The starting design was an antibody Fv set against a Vibrio protein containing an antitoxin Xre/MbcA/ParS toxin-binding domain. All structures and binding outcomes described here were computed, not measured.

Target sequence: MCKSNHKVPSDFYNYKTLEIIRLGLSTDYFYFAKEELQLSKRELSRLIGLNINSTLKLEGKNGRLPPKSSEKLLMILDLLQQLDSYFGERETSLKWLKKPNIFTGNMPPLSVCDTAVGINLVANEITLLKYGLTA

Starting design, numbered sequentially along each chain: VH: QVQLVESGGGSVQPGRSLRLSCEASGFTFDYHSMHWVRQPPGKGLEWVSSINLFGNRAAYADSVKGRFTISRDNARNSLYLQMNSLRLEDTAFYYCAKDEDGILYPFPRFDYWGQGTLVTVSS VL: QSVLTQPPSASGTPGQRVTISCSGSSSNIGRRSVYWYQQLPGTAPKLLIYRNDERPSGVPDRFSGSRSGTSASLAISGLRSEDEADYYCAALDSNRSGVSVFGTGTKVTVL

Here is the predicted structure of the unmutated complex.
Amino acid sequence: MCKSNHKVPSDFYNYKTLEIIRLGLSTDYFYFAKEELQLSKRELSRLIGLNINSTLKLEGKNGRLPPKSSEKLLMILDLLQQLDSYFGERETSLKWLKKPNIFTGNMPPLSVCDTAVGINLVANEITLLKYGLTA
Amino acid sequence: QVQLVESGGGSVQPGRSLRLSCEASGFTFDYHSMHWVRQPPGKGLEWVSSINLFGNRAAYADSVKGRFTISRDNARNSLYLQMNSLRLEDTAFYYCAKDEDGILYPFPRFDYWGQGTLVTVSS
Amino acid sequence: QSVLTQPPSASGTPGQRVTISCSGSSSNIGRRSVYWYQQLPGTAPKLLIYRNDERPSGVPDRFSGSRSGTSASLAISGLRSEDEADYYCAALDSNRSGVSVFGTGTKVTVL
């Protein structure tokens, strides 16, 4: 199991985070992630399996993302953090996520993160980058 | 009932240090991001620092970055602000605030506040 | 260091509508949700509006918020003497991760 050179395993893999995912993230996290990833509402909604119009209608006093969307959002943000740790620069991390790559069949790594398998493929590739296993 | 009680304020000379504490009760402290917000007497609010529920990600206002350190002890339901190299402009009431919905990184959505502790920096 | 600009004061008589502006930039209000706080004299601030226009439980519906472009607005309908307070907007800064900014504050006086 490969780990970041800069820290112990992410606090994302913690029982408290599981409970938070089951409750659902507030929609504040959606707009935050949109900015961090530099995506449109539609692009981010597609990635995390969210119908944004339904979410906007549910933005009452306690509107929350569905658990599945909340989990995907946190996993994608964790990938971005790992890339930032490796590249040292946010723009380079985003370019890597958005540029077609052979390990994803010439698709941008971010575009396959709409599935759990895709997220795992990207996570594995980031691990290979960190430990010098990718030429 | 949510309670946040700040302590550790006082009068100090410029260049000295103080450590503020905030004792929390009435909620599950370690499930929430926590914040420090200050208010110079007779002036407006200024966000100072925030820390996530795990204590491993923090952010600071430019005016305090490098001088102040936020931390938390989840076993003691306590939030701290270590203030080093204090300046005249750091004179303020310091509020501890709870994020209503804070999970990984905080938003300025502070649903409960303490009553504040006064820090006075004067020569 | 970003600052959200508010008028220093606003006033009205009981029953009137008062609005408070909050001017920011594309690096905060233009991309981030706006939050509003009420601070009654001698007390800690209280969350009044979150995510631009949502009210926490217990906040009357005569308080409303909006955001358009790089500006936000708080409206108080049916002004009451207990609304005399300082009001602050807040948002995240989009240029610096996790950094929040408050507005300069508006004192509302009920005449």

In the third heavy-chain loop, I103, L104, Y105 and F107 covered a largely nonpolar patch that included target I20, Y29, F32 and L74. Heavy-chain D30, Y31 and F54 gathered around target K16, while heavy-chain R109 and light-chain R51 formed salt bridges with target D28. Each step was compared with the parent sequence, meaning the best design up to that point.

The first step, heavy-chain P106I, left affinity about the same in silico. The proline had made no steady contact, whereas isoleucine rested against target F32. Elsewhere, light-chain E54 lost contact with target G60. The added nonpolar contact brought no net benefit, and the edit was dropped.

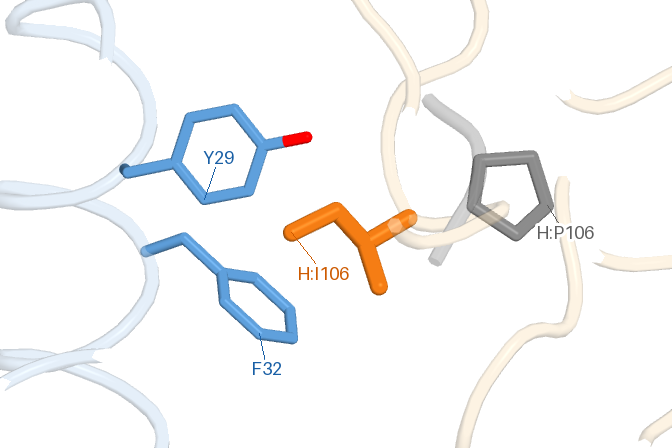
Heavy-chain P106I near target Y29 and F32, with the old binder laid onto the new pose, the old side chain gray, the new one orange and target residues blue. The close-ups each come from a single predicted structure, whose polar contacts are dashed; some don't hold up in repeat predictions, and the text doesn't count them.

For the variant with heavy-chain F54N and light-chain R32Y, predicted affinity was similar to that of the parent sequence. Phenylalanine had lain against target D11, N14 and K16, but asparagine only grazed D11. The light-chain tyrosine kept arginine's contact with target F32 and lost E35. These losses did not explain the unchanged outcome, and neither edit was kept.

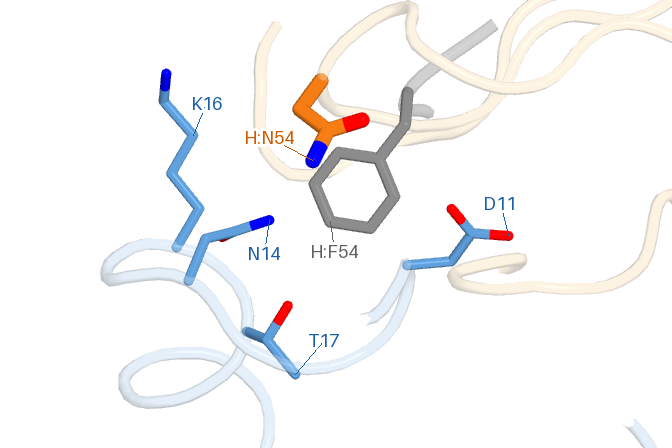
Heavy-chain F54N with target D11, N14, K16 and T17.

I'd call the next step, heavy-chain Y31H with light-chain R55F, neutral for predicted binding. Tyrosine had touched target K16 and hydrogen-bonded to E19, while the smaller histidine met target I20 instead. Light-chain position 55 made no steady contact either way. A new hydrogen bond from heavy-chain D101 to the backbone of target S26 may have helped offset the losses. The parent sequence stood.

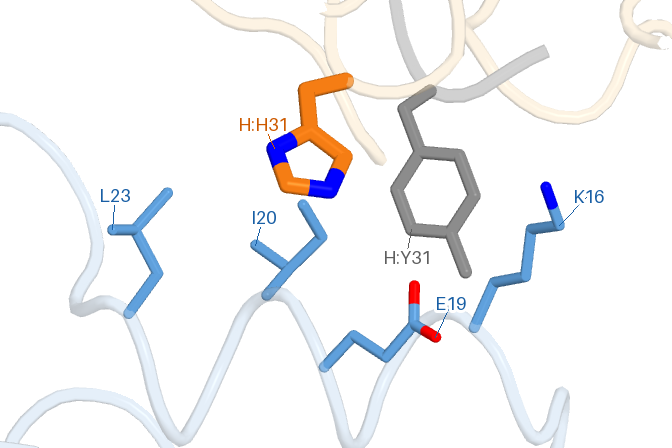
Heavy-chain Y31H with target K16, E19, I20 and L23.

According to the predictions, light-chain L92R appeared to be neutral. Both side chains leaned on target F32, presumably because arginine's hydrocarbon stem can stand in for leucine. Heavy-chain Y105 gained a hydrogen bond to target Q81, and light-chain E54 lost target G60. The edit was not retained.

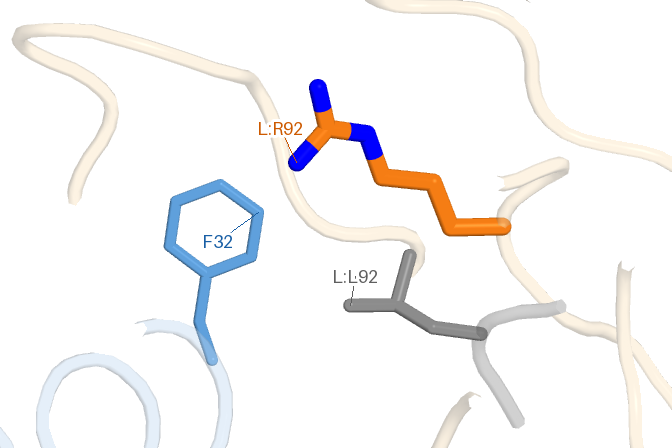
Light-chain L92R beside target F32.

In silico, heavy-chain N56D together with heavy-chain G102D lowered affinity. Asparagine had hydrogen-bonded to target D11, and glycine had brushed target Y29. The variant could not be placed reliably, so its contacts were unknown. Repulsion from D11 or the cost of burying a charge near Y29 were plausible causes, but the edits were not separated. Both were discarded.

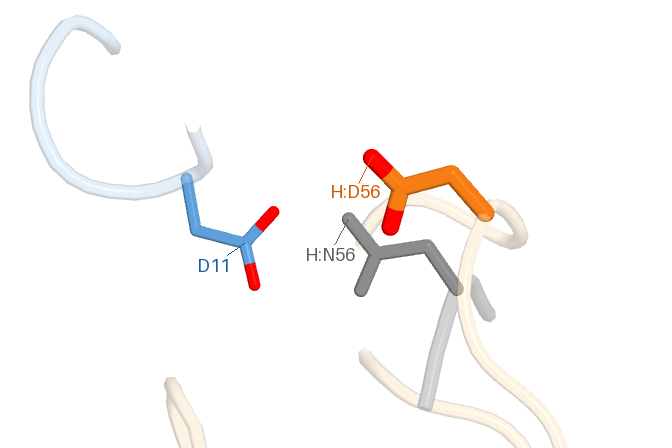
Heavy-chain N56D beside target D11.

With heavy-chain G102S, computed affinity was similar to that of the parent sequence. Serine turned glycine's faint contact with target Y29 into a hydrogen bond, while light-chain R51 lost its packing against target D28. A small, uncharged side chain seemed to fit here, but it offered no advantage and was not carried forward.

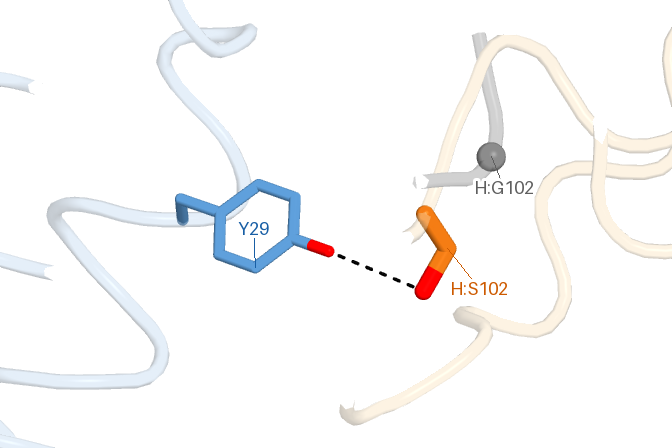
Heavy-chain G102S beside target Y29.

I'd call heavy-chain F107Y with light-chain R32L a loser for predicted binding. Phenylalanine had sat against target D28, Y29 and F32, and arginine against target F32 and E35. No dependable pose emerged for the variant. The added hydroxyl may have fitted poorly, or leucine may have suited the acidic edge less than arginine or the tyrosine tried earlier. Neither edit could be blamed alone, and both were dropped.

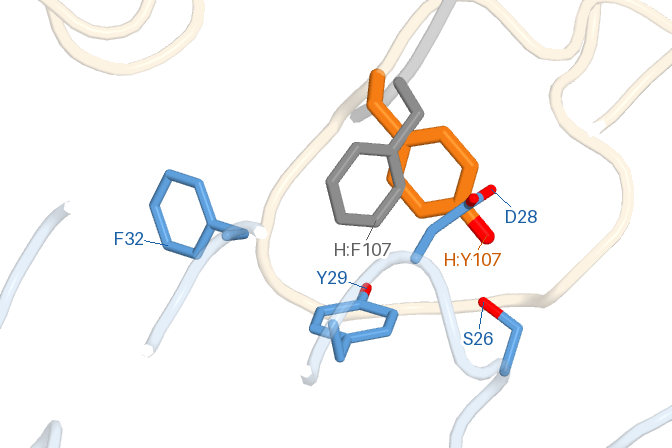
Heavy-chain F107Y with target S26, D28, Y29 and F32, the variant laid onto the earlier design's pose.

As modelled, light-chain S57R appeared to leave binding unchanged. Neither serine nor arginine held a steady contact with the target, which probably explained the indifference, although light-chain R51 lost packing against target T27 and D28. The starting design remained the parent sequence.

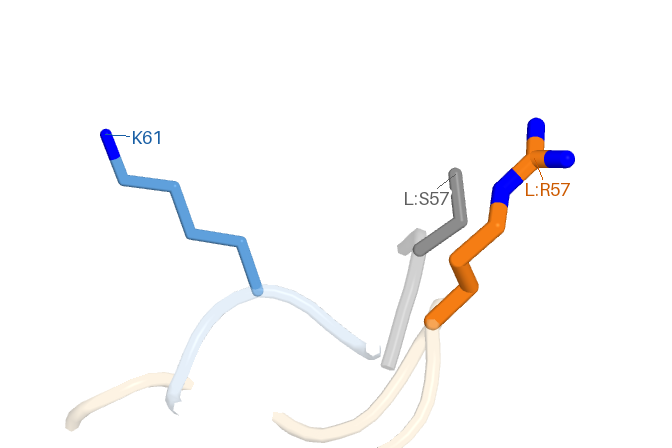
Light-chain S57R with target K61.

In silico, heavy-chain D101V with light-chain P56A raised affinity. Aspartate had touched target S26 and formed a salt bridge with R64, whereas valine only skimmed target Y29. Light-chain position 56 had no steady contact before or after. Heavy-chain R109 gained packing against target D28 as light-chain R51 lost it.

The contacts did not readily explain the gain. Stripping water from an aspartate can cost more than a salt bridge repays, but the light-chain edit could also have contributed. Both edits entered the parent sequence.

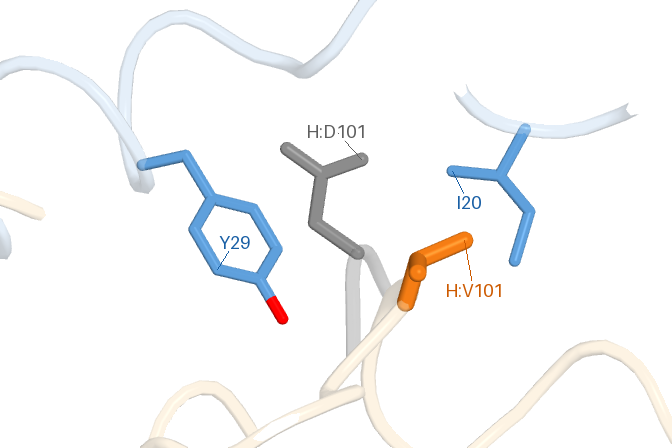
Heavy-chain D101V with target I20 and Y29, the old binder laid onto the new pose.

For heavy-chain R57I, predicted affinity was higher than that of the new parent sequence. There, arginine had formed a salt bridge with target D11, but isoleucine settled against target Q81. Heavy-chain L104 now reached target D78, and heavy-chain Y105 lay against Q81 and hydrogen-bonded to its backbone. The compact nonpolar side chain may have let the third loop seat more closely on this helix. The edit was kept.

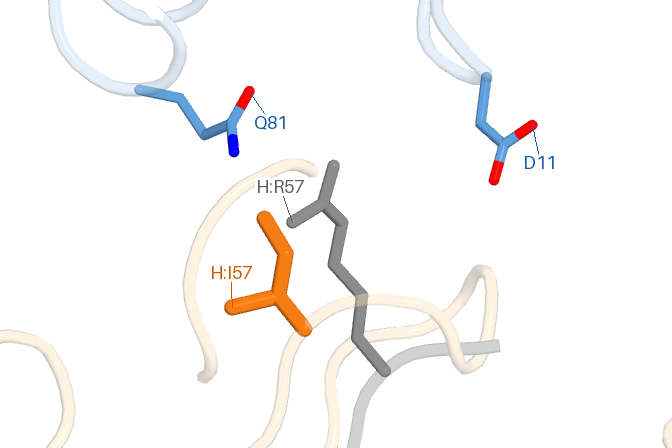
Heavy-chain R57I with target D11 and Q81.

I'd count heavy-chain F54L as a loss for modelled binding. Leucine retained the contacts with target D11 and K16 but missed N14. Heavy-chain D30 also lost its backbone hydrogen bond to target K16, and heavy-chain I103 lost target T17. The ring may have steadied this region, although asparagine had been tolerated in an earlier background alongside another edit, so it was not a universal requirement. Phenylalanine stayed.

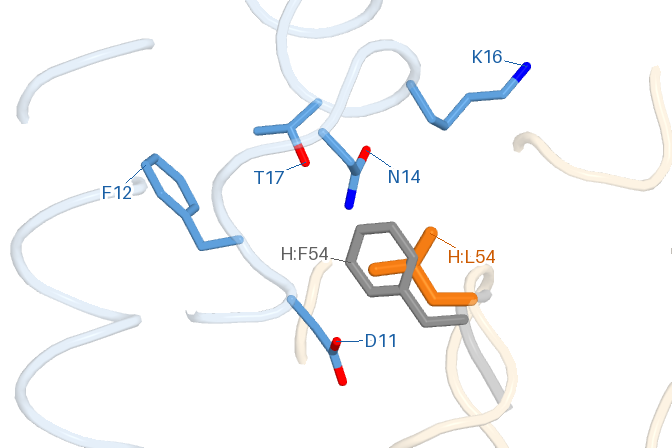
Heavy-chain F54L with target D11, F12, N14, K16 and T17.

By prediction, heavy-chain D30W with light-chain E54Q appeared to compromise binding. Aspartate had held target K16 through a salt bridge and a backbone hydrogen bond. Tryptophan touched target K16 and I20 but made neither bond, and heavy-chain Y31 lost its hydrogen bond to target E19. The light-chain edit removed only a glancing contact with target K61, making the heavy-chain edit the likelier cause. Both were rejected.

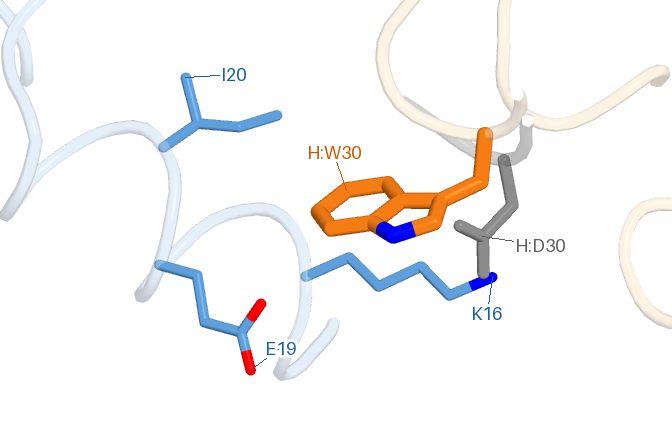
Heavy-chain D30W with target K16, E19 and I20.

In silico, heavy-chain I57R with heavy-chain V101S lowered affinity. Arginine left target Q81 and resumed its salt bridge with D11, while serine, like valine, scarcely met target Y29. Heavy-chain L104 lost target D78, and heavy-chain Y105 lost its bond to the Q81 backbone. This reversal of earlier gains pointed to position 57, though serine may have contributed. The parent sequence was unchanged.

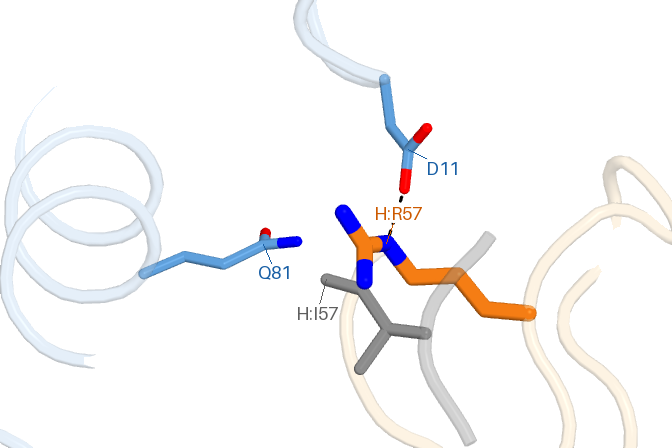
Heavy-chain I57R with target D11 and Q81.

With heavy-chain D30G, computed affinity was lower than that of the parent sequence. Glycine kept only a faint contact with target K16, giving up the salt bridge, close packing and backbone hydrogen bond. This lone edit, like the tryptophan variant, suggested that pairing an acid with that lysine mattered. Aspartate was retained.

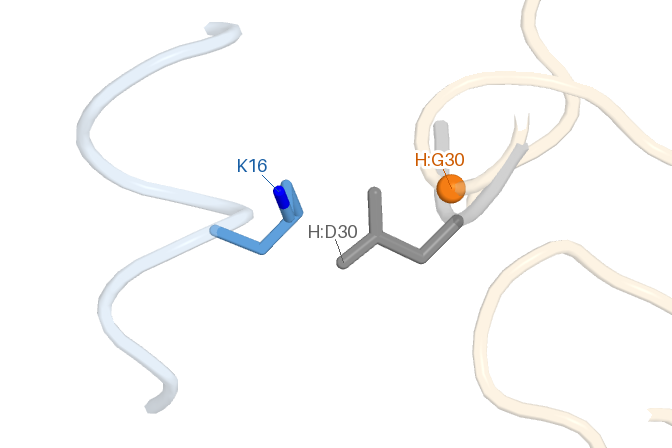
Heavy-chain D30G beside target K16.

The best design overall carried heavy-chain R57I and D101V and light-chain P56A. It was predicted to bind far better than the starting design, with a confidently modelled interface.

Final design: VH: QVQLVESGGGSVQPGRSLRLSCEASGFTFDYHSMHWVRQPPGKGLEWVSSINLFGNIAAYADSVKGRFTISRDNARNSLYLQMNSLRLEDTAFYYCAKDEVGILYPFPRFDYWGQGTLVTVSS VL: QSVLTQPPSASGTPGQRVTISCSGSSSNIGRRSVYWYQQLPGTAPKLLIYRNDERASGVPDRFSGSRSGTSASLAISGLRSEDEADYYCAALDSNRSGVSVFGTGTKVTVL

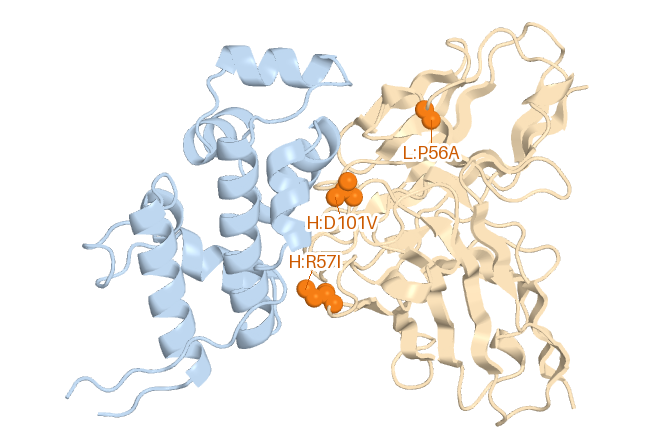
The final complex, with the target pale blue, the binder pale orange and side chains that differ from the start as orange spheres.

The predictions favored a nonpolar and aromatic core in the third heavy-chain loop: I103 against target I20, Y29 and L74, L104 against target F12, L74 and L77, and F107 against target F32, with Y105 hydrogen-bonding to target D84 and the backbone of L80 and Q81. Around this core they favored complementary charges, with heavy-chain D30 at target K16, heavy-chain R109 and light-chain R51 at target D28, and light-chain R32 at target E35 and E36.

Not every salt bridge helped. On the heavy chain, the predictions preferred isoleucine to arginine at 57 and, alongside light-chain P56A, valine to aspartate at 101. They argued against removing the acid at heavy-chain 30, replacing heavy-chain F54 with leucine, placing aspartates at both heavy-chain 56 and 102, and combining heavy-chain F107Y with light-chain R32L.